Nanobody substitutions against the archaeal signal recognition particle 19 kDa protein

The surface that the binder covers is part greasy and part positively charged. It runs along helices of the target and takes in the loops beside them, so a binder has to bury hydrophobic side chains while answering several lysines and arginines. The target is the signal recognition particle 19 kDa protein from Archaea, part of the ribonucleoprotein machinery that helps deliver new proteins to membranes. No measured affinity supports any verdict below: structures and outcomes alike are computed.

Target sequence: MRENQGLGLRKRDIFIVYPEYFDSKLTRREGRRVPLNLAVPNPRIDELVSVARKLGWRVSVEADAAYPRCWWNRRGRLVVEKNVMKKGKAILTMARGLKGLRGAK

Starting nanobody sequence: QVQLVESGGGLVQAGGSLRLSCGASGTISIFFYRGWYRQASGKQRELVASIFDDGDTQYADSVKGRFTISRDNAKNTVYLQMNSLKPEDTAVYYCKAVDFSGSDADDYWGQGTQVTVSS

The predicted pose of the binder on its target:
């Protein structure tokens, strides 16, 4: 029996974060993944990058990516190299950072 | 108006230990994020370890199991306990603090402290 190895998964351990996860104008069914009190209106990919870099995360941007349920809005996505923080906690941490960034003025 | 001051760097033999400290001055009592970074000669500055206001930590793979970040909020100080040091750990170590609660999202950096690990 031959073992198949997935292409790409062998070379890095990553997770994907979309701006829609943090958007207070979206319902959870539409893609929001954080409570409203941790969400911001119209989050942008450049804001996610700023927070990630301030926190020392290694990230890259796929600027033309669209969240599947918002295919008409290509807000990009953040490719996060896996760190000690699981994706769920990382999402909540990013949300707190975005709220902080927006609250600065 | 926040100043970060590192201490505890120096020369140590491979296999040895050092404890770095980073005290923060000013009126901010708890930062959202405190981290240790290092920059070896000719290399980019890299994250070593960090601790968030809720106590969660993260570590670079290269130091996991050997380094431990901790904090003392009463003293507004974070520590990096570095055990089982290797020559590859030689670098200038910088502490960083991030505060999102003010009118600006400010990054604060210390001046750096040299850590040299001899073989």
């Amino acid at each position: 029996m031959r073992e198949n190895q997935g292409l790409g998964l062998r070379k890095r351990d990553i997770f994907i974060v979309y701006p829609e996860y943090f958007d207070s104008k979206l319902t959870r069914r539409e893609g929001r993944r954080v409570p409203l009190n941790l969400a911001v209106p119209n989050p942008r990919i450049d804001e996610l990058v700023s927070v990630a870099r301030k926190l020392g995360w290694r990230v890259s941007v796929e600027a033309d990516a669209a969240y599947p349920r918002c295919w008409w809005n290509r807000r990009g996505r953040l490719v996060v190299e896996k760190n000690v923080m699981k994706k769920g906690k990382a999402i909540l941490t990013m949300a707190r950072g975005l709220k902080g960034l927006r609250g600065a003025k | 108006q926040v100043q970060l001051v590192e201490s505890g760097g120096g020369l140590v033999q491979a296999g040895g230990s050092l404890r770095l400290s980073c005290g923060a001055s000013g009126t901010i009592s708890i930062f959202f994020y405190r981290g240790w970074y290092r920059q070896a000669s000719g290399k980019q500055r890299e994250l070593v370890a960090s601790i968030f206001d809720d106590g969660d930590t993260q570590y670079a793979d290269s130091v996991k199991g050997r380094f431990t970040i901790s904090r003392d909020n009463a003293k507004n100080t974070v520590y990096l306990q570095m055990n089982s040091l290797k020559p590859e750990d030689t670098a200038v170590y910088y502490c960083k603090a991030v505060d999102f609660s003010g009118s600006d999202a400010d990054d604060y950096w210390g001046q750096g402290t040299q850590v040299t690990v001899s073989s």

On the target, Val51, Leu55, Val84, Met85 and Leu101 supply much of the greasy character, and Lys54, Lys89 and Arg96 supply positive charge. In the starting model, the binder's CDR1 places Phe32 and Tyr33 on target Leu55. Its CDR2 sets Phe52 against Leu55 and Thr93, while Asp53 and Asp54 pair with Arg96 and Asp56 pairs with Lys89. In CDR3, Phe100 lies on Lys54, Gly97, Gly100 and Leu101, and Asp107 forms a salt bridge with Lys54. Each variant below is compared with the template, the best design so far, which at first is this starting nanobody.

1. What happens when Y33F/D54S/A105L is introduced? In the template, Tyr33 of CDR1 packs on target Leu55 and its side chain hydrogen-bonds to that residue's backbone. Asp54 of CDR2 forms a salt bridge with Arg96, and Ala105 of CDR3 has no steady contact. Prediction: the variant scores below the template, which stays unchanged. The model does not settle on a trustworthy placement, so no new contacts can be read from it. The three substitutions arrive together, and the loss cannot be assigned to any one of them.

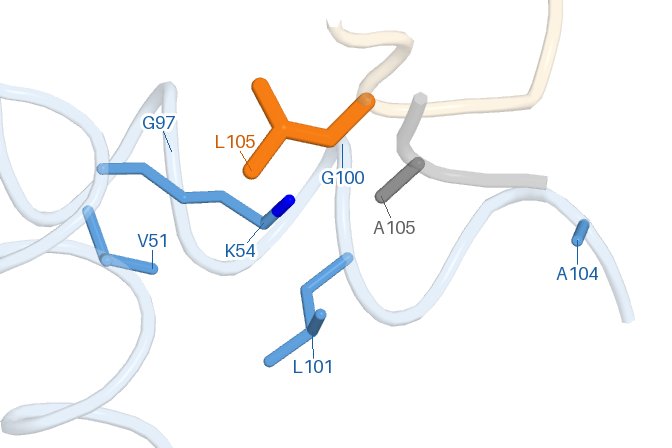
Close-up of A105L, with the old side chain in gray, the new one in orange and target residues Val51, Lys54, Gly97, Gly100, Leu101 and Ala104 in blue. These views use one predicted model apiece and draw its polar contacts as dashes; some don't hold up in repeat predictions, and the text doesn't count them.

2. Does the charge reversal D104K matter? Asp104 sits in CDR3 and has no steady contact with the target. Prediction: a gain, and Lys104 is carried forward into the template. The new lysine makes no steady contact either, so the modelled contacts do not explain the improvement.

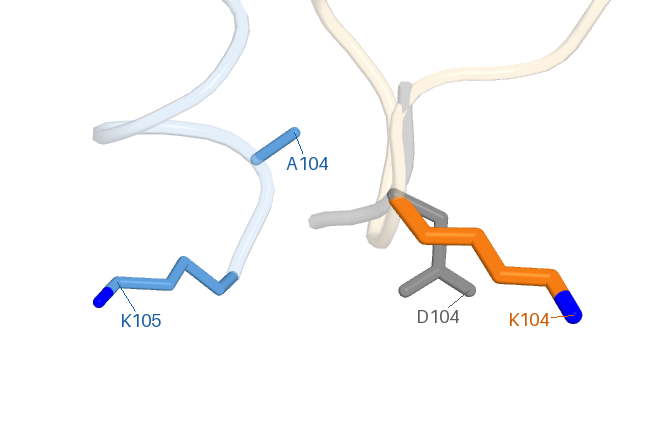
Close-up of D104K, with target residues Ala104 and Lys105.

3. Can a large aromatic side chain replace an acid in CDR2? The substitution is D53W, and Asp53 forms a salt bridge with target Arg96 in the template. Prediction: a large loss, so Asp53 stays. The variant has no reliable modelled pose. A likely reason is that tryptophan, being neutral, cannot replace the negative charge that faces the arginine.

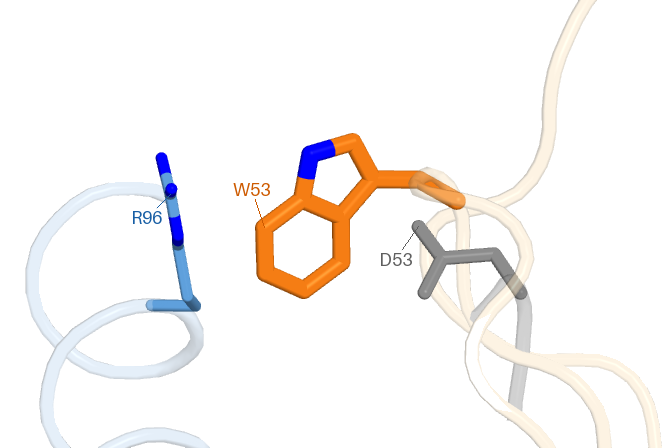
Close-up of D53W, with target residue Arg96.

4. What does I30S do in CDR1? Ile30 has no steady contact with the target. Prediction: the variant scores level with the template, which is kept. Ser30 makes no steady contact either, and the result probably reflects a position too remote from the target for its polarity to count.

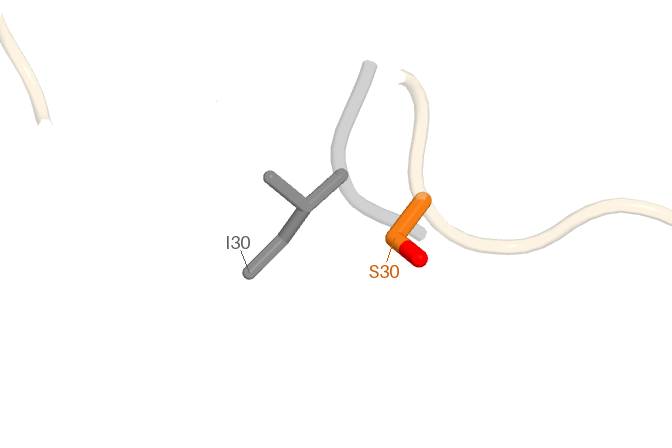
Close-up of I30S, with no target residue close enough to be drawn.

5. How does F32Y/S103G/K104D fare? Phe32 of CDR1 packs on target Leu55 and Arg96, whereas Ser103 and Lys104 of CDR3 have no steady contacts. The last substitution restores the aspartate of the starting design. Prediction: the variant scores far below the template, and none of the three is kept. The binder's placement is uncertain in the model. Adding a polar hydroxyl to the ring at position 32 may hurt, but this combination does not isolate it.

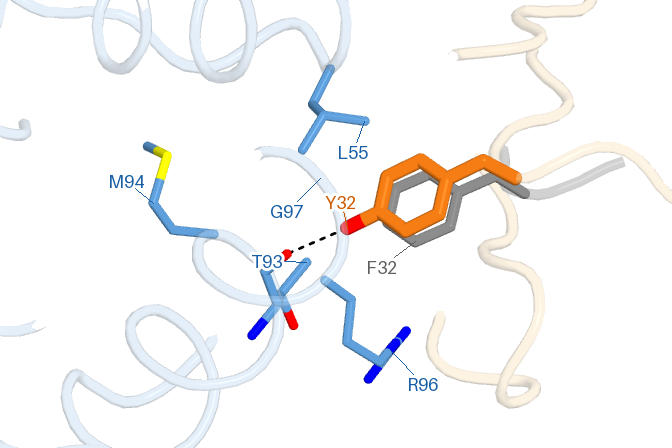
Close-up of F32Y, with target residues Leu55, Thr93, Met94, Arg96 and Gly97.

6. Is a flexible hydrophobic side chain enough at the same CDR1 position? Here F32M stands alone, replacing the phenylalanine that packs on Leu55 and Arg96. Prediction: a loss, and Phe32 remains. Met32 still rests on Arg96 but no longer on Leu55, although the binder's Phe100 now reaches that leucine. The likely reason is that methionine lacks the broad, rigid face of an aromatic ring.

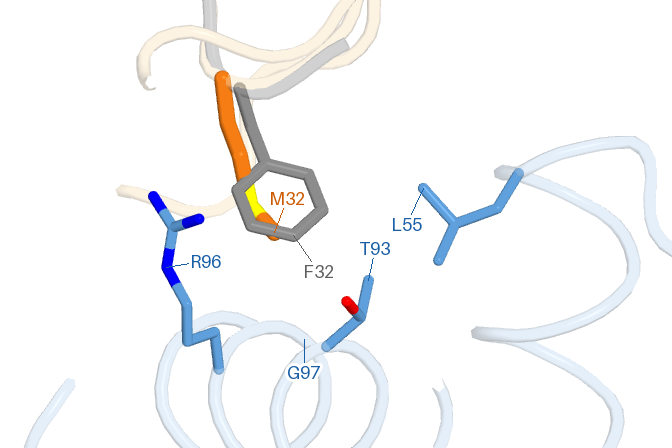
Close-up of F32M, with target residues Leu55, Thr93, Arg96 and Gly97.

7. What if a contacting side chain is removed altogether? Y33G takes away the CDR1 tyrosine that packs on target Leu55 and hydrogen-bonds to its backbone. Prediction: a gain, so Gly33 joins the template. The glycine has no steady contact of its own, yet its neighbours find new ones: Phe32 packs on Thr93, Leu47 packs on Val84, and the backbones of Tyr59 and Val84 hydrogen-bond to each other. Losing the bulky tyrosine may let the surrounding residues sit better against the target.

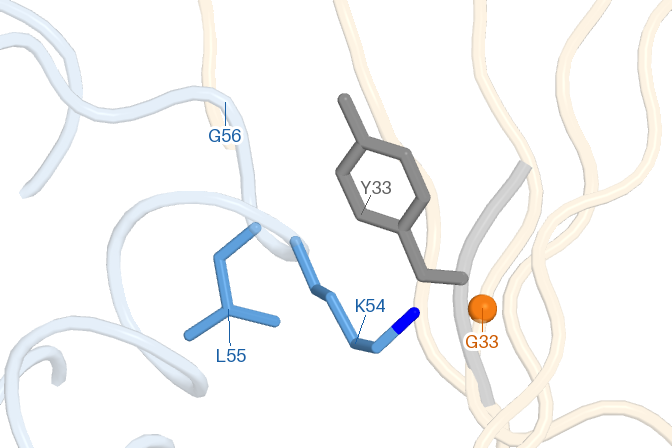
Close-up of Y33G, with target residues Lys54, Leu55 and Gly56.

8. Does I30S behave differently once Gly33 is in place? Ile30 still has no steady contact with the target. Prediction: no real difference from the template, which stays as it is. Ser30 is equally without contacts, consistent with a CDR1 position that tolerates either a greasy or a small polar side chain.

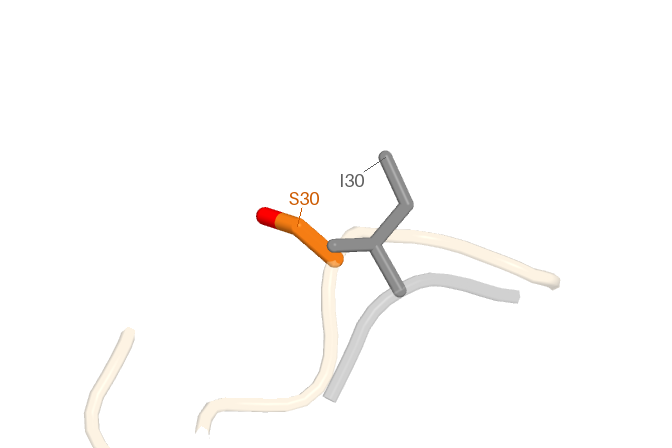
Close-up of I30S in the newer template, with no target residue close enough to be drawn.

9. Must CDR2 keep its acid at position 54? D54Q replaces an aspartate that both packs on target Arg96 and forms a salt bridge with it. Prediction: roughly equal to the template, and Asp54 is retained. Gln54 keeps the packing but not the salt bridge. Meanwhile the binder's Asp56 gains a salt bridge with Arg96 and a hydrogen bond to Thr93, so a neighbouring acid probably makes up for the missing charge.

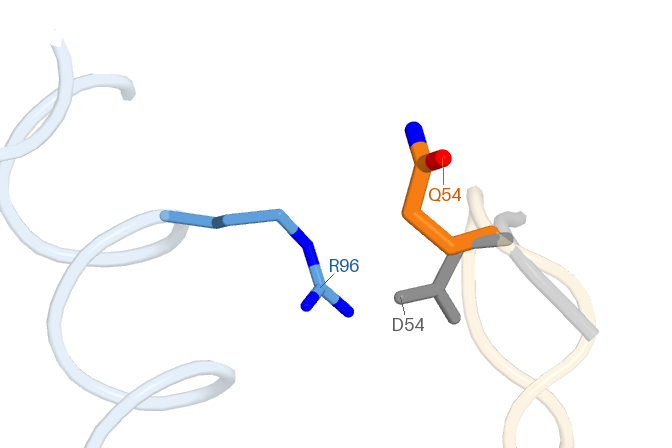
Close-up of D54Q, with target residue Arg96.

10. What follows from I30S/G33E/D99R? In the template, Ile30 and Gly33 of CDR1 and Asp99 of CDR3 all lack steady target contacts. Prediction: the variant scores below the template, and all three substitutions are left behind. Glu33 now packs on Leu55, and the binder's Glu46 gains a salt bridge with target Arg58. Against this, Phe32 loses Thr93 and Phe100 loses Lys54. Since I30S alone is neutral in this same template, suspicion falls on G33E, D99R or the combination; a charged group against a greasy leucine is one plausible cause.

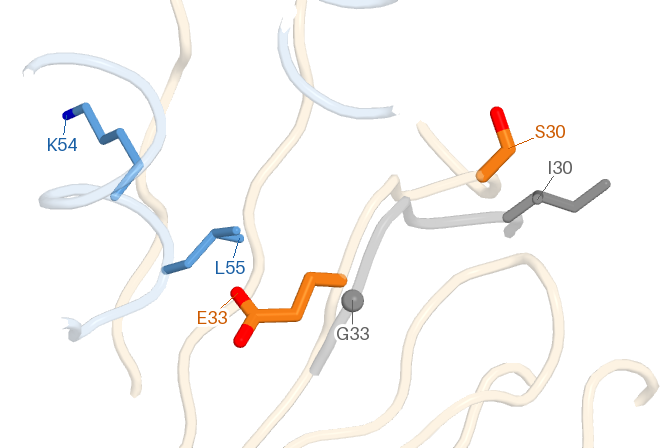
Close-up of G33E and I30S, with target residues Lys54 and Leu55.

11. Would one added hydroxyl help in CDR2? F52Y alters a phenylalanine that packs on target Leu55, Met85 and Thr93. Prediction: a large loss, so Phe52 stays. Tyr52 keeps all three packing contacts and even gains a hydrogen bond to Trp57. Elsewhere, however, Leu47 no longer packs on Val84, Asp54 no longer packs on Arg96, and Gln58 loses its hydrogen bond to the backbone of Leu55. The added polar group probably disturbs a mostly greasy contact, at a cost the new bond does not repay.

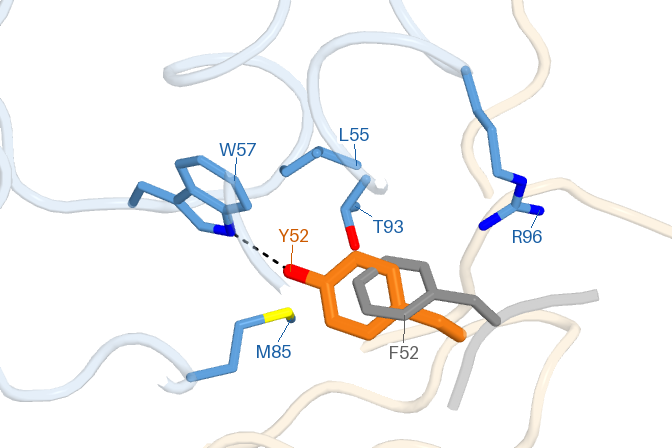
Close-up of F52Y, with target residues Leu55, Trp57, Met85, Thr93 and Arg96.

12. Does the aromatic side chain matter at the end of CDR2? In Y59L, the residue replaced touches the target through a hydrogen bond between its backbone and that of Val84. Prediction: the variant scores about the same, and Tyr59 is kept. Leu59 makes the same backbone hydrogen bond. The side chain can probably change because the contact does not depend on it.

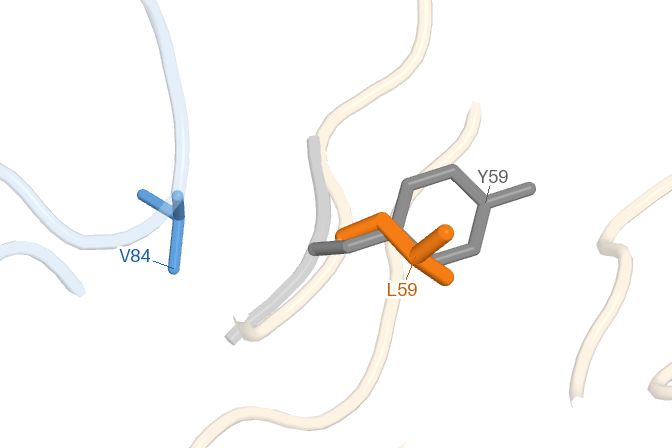
Close-up of Y59L, with target residue Val84.

13. What does D99L/S103G/D107E do to CDR3? Asp99 has no steady contact, Ser103 has only a marginal one with target Lys105, and Asp107 forms a salt bridge with Lys54. Prediction: a gain, and all three substitutions enter the template. Leu99 still makes no steady contact. Gly103 shares a backbone-to-backbone hydrogen bond with Leu101, while Glu107 keeps the salt bridge and also packs on Lys54. In addition, the backbone of Thr57 hydrogen-bonds to Lys89, and Phe100 packs on Leu55. Glutamate's extra length may help it cover the lysine, but the gain belongs to the trio, not to any proven member.

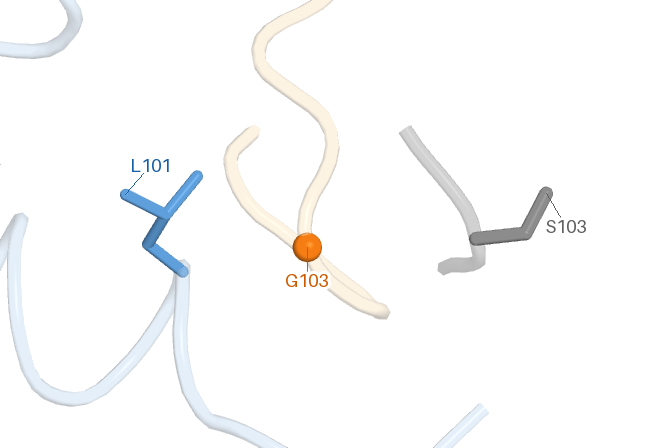
Close-up of S103G, with the old binder laid onto the new pose and target residue Leu101 drawn.

14. Can D54N/Q58E/F100W improve on the new template? In CDR2, Asp54 packs on and pairs with target Arg96, and Gln58 packs on Val84 and Met85 while hydrogen-bonding to Trp57 and to the backbone of Leu55. In CDR3, Phe100 packs on Val51, Lys54, Leu55, Gly97, Gly100 and Leu101. Prediction: the variant scores far below the template, which does not change. The model gives no dependable pose. Tryptophan may be too large for the space phenylalanine fills, but with three changes at once the blame stays shared.

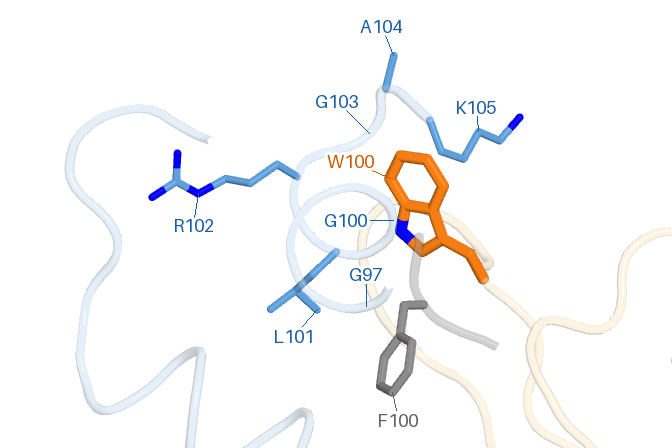
Close-up of F100W, with the variant laid onto the earlier design's pose and target residues Gly97, Gly100, Leu101, Arg102, Gly103, Ala104 and Lys105 drawn.

15. Does a small polar side chain suit CDR2 position 59? Y59N again changes the residue whose backbone hydrogen-bonds to the backbone of target Val84. Prediction: no clear change, so Tyr59 stays. Asn59 preserves the same bond, which again suggests that the backbone does the work here.

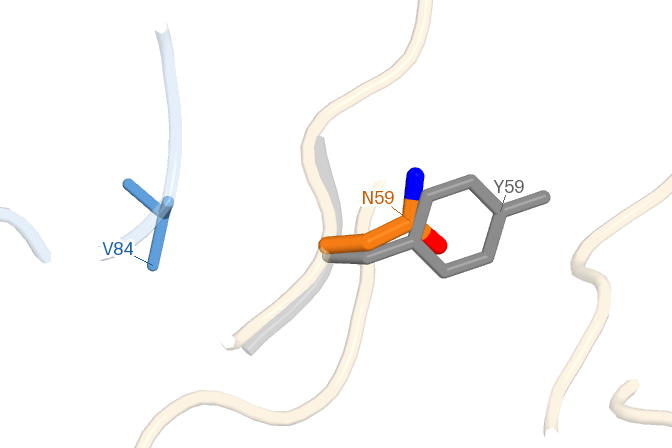
Close-up of Y59N, with target residue Val84.

16. Is the positive charge of Arg34 needed? R34T removes it from CDR1, where the arginine has no steady contact with the target. Prediction: on a par with the template, and Arg34 remains. Thr34 is also without contacts, so the lost charge probably lies too far from the target to matter.

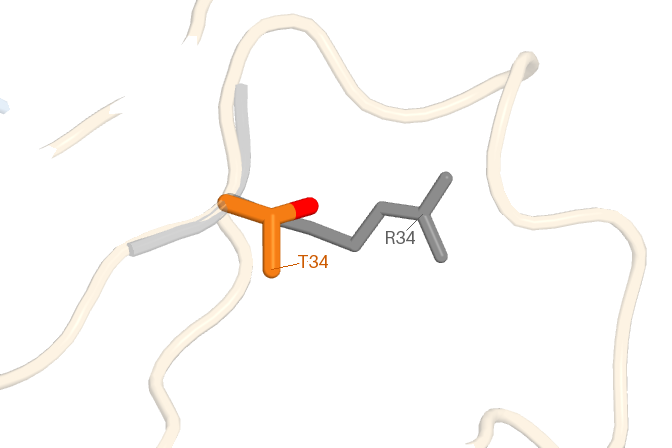
Close-up of R34T, with no target residue close enough to be drawn.

17. If a hydroxyl is unwelcome at position 52, would a smaller greasy side chain serve? F52L replaces the CDR2 phenylalanine that packs on target Leu55, Met85 and Thr93. Prediction: a loss, and Phe52 is retained. Leu52 has only marginal contacts with Met85, Thr93 and Arg96. Ser101 gains a hydrogen bond to the backbone of Ala104, but Leu47 loses Gly56, the backbone of Thr57 loses Lys89, and Gln58 loses the backbone of Leu55. Leucine, smaller and without a ring, probably leaves the greasy patch poorly covered.

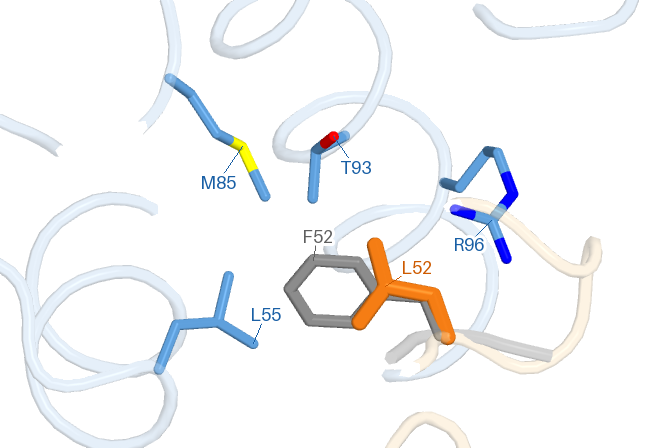
Close-up of F52L, with target residues Leu55, Met85, Thr93 and Arg96.

18. Can a larger neighbour compensate for that smaller side chain? The variant is F52L/Q58W/G103S. Phe52 packs on Leu55, Met85 and Thr93; Gln58 packs on Val84 and Met85 and hydrogen-bonds to Trp57 and to the backbone of Leu55; Gly103 shares a backbone hydrogen bond with Leu101. Prediction: a large loss, with nothing carried forward. Leu52 has only marginal contacts with Leu55 and Thr93. Trp58 packs on Val84 and hydrogen-bonds to the backbones of Asn83 and Val84, but gives up its other partners. Ser103 keeps its backbone bond, and Asp54 exchanges Arg96 for Lys89. F52L alone already costs something; how the further loss divides between Q58W and G103S is unknown.

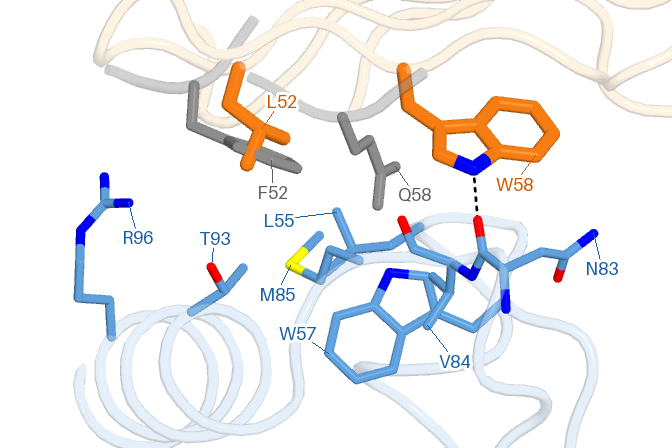
Close-up of Q58W and F52L, with target residues Leu55, Trp57, Asn83, Val84, Met85, Thr93 and Arg96.

19. Does Lys104 still matter in the improved template? K104D restores the original CDR3 aspartate, replacing a lysine that has only a marginal contact with target Leu101. Prediction: the two score about the same, and Lys104 is kept. Asp104 makes the same marginal contact, while the backbone hydrogen bond from Thr57 to Lys89 disappears. The contacts do not show why the charge at this position counted earlier but not here; the surrounding CDR3 has changed in the meantime.

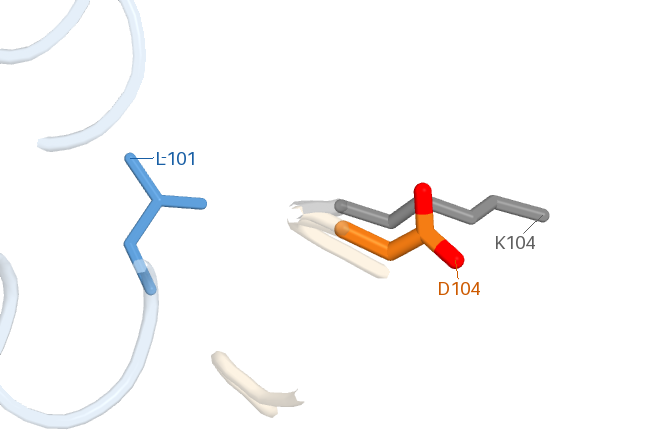
Close-up of K104D, with target residue Leu101.

The best design overall is therefore the template that carries Y33G, D99L, S103G, D104K and D107E. It scores far above the starting nanobody, a large predicted gain, and its modelled interface is confident.

Final nanobody sequence: QVQLVESGGGLVQAGGSLRLSCGASGTISIFFGRGWYRQASGKQRELVASIFDDGDTQYADSVKGRFTISRDNAKNTVYLQMNSLKPEDTAVYYCKAVLFSGGKADEYWGQGTQVTVSS

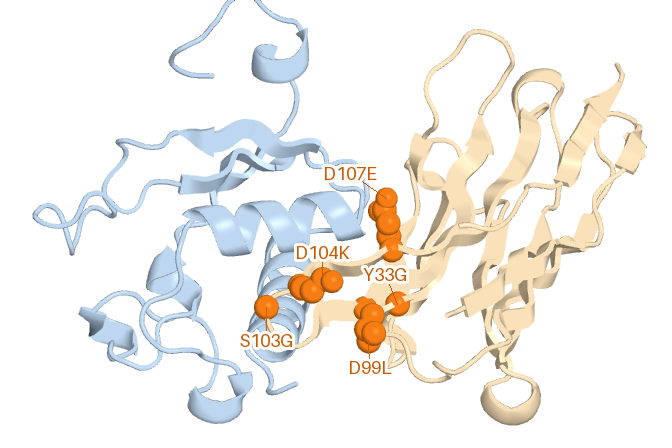
The whole final complex, with the target in pale blue, the binder in pale orange and the side chains that differ from the start as orange spheres.

What this target wants from a binder

The predictions favor aromatic, greasy side chains over the hydrophobic patch. Phe52 is the clearest case: tyrosine and leucine both score lower there. Phe32 follows the same pattern, since methionine costs something by itself and tyrosine appears only in a losing combination. Phe100 makes the broadest packing contact of the final model, but its replacement by tryptophan is tried only alongside other changes, so its exact needs remain open.

Around that patch, acids suit the target's positive residues. Asp53 opposite Arg96 looks important, while Asp54 tolerates glutamine when neighbouring acids remain. Asp56 faces Lys89 but is never varied. At position 107, both aspartate and glutamate pair with Lys54, and glutamate belongs to a winning trio.

Position 33 favors glycine over tyrosine, a reminder that removing a contact can improve the whole fit. Glycine at 103 comes with a gain, but its own share is unproven. Gln58 bridges several target residues, and its replacements appear only in losing combinations. Position 59 seems to need only its backbone, and positions 30 and 34 look permissive. Lysine at 104 helps in one template and is neutral in another.

The things to avoid, on these predictions, are trading Asp53 for a bulky neutral side chain, adding a hydroxyl to Phe52 or shrinking it, and judging a substitution only by the contacts it gains.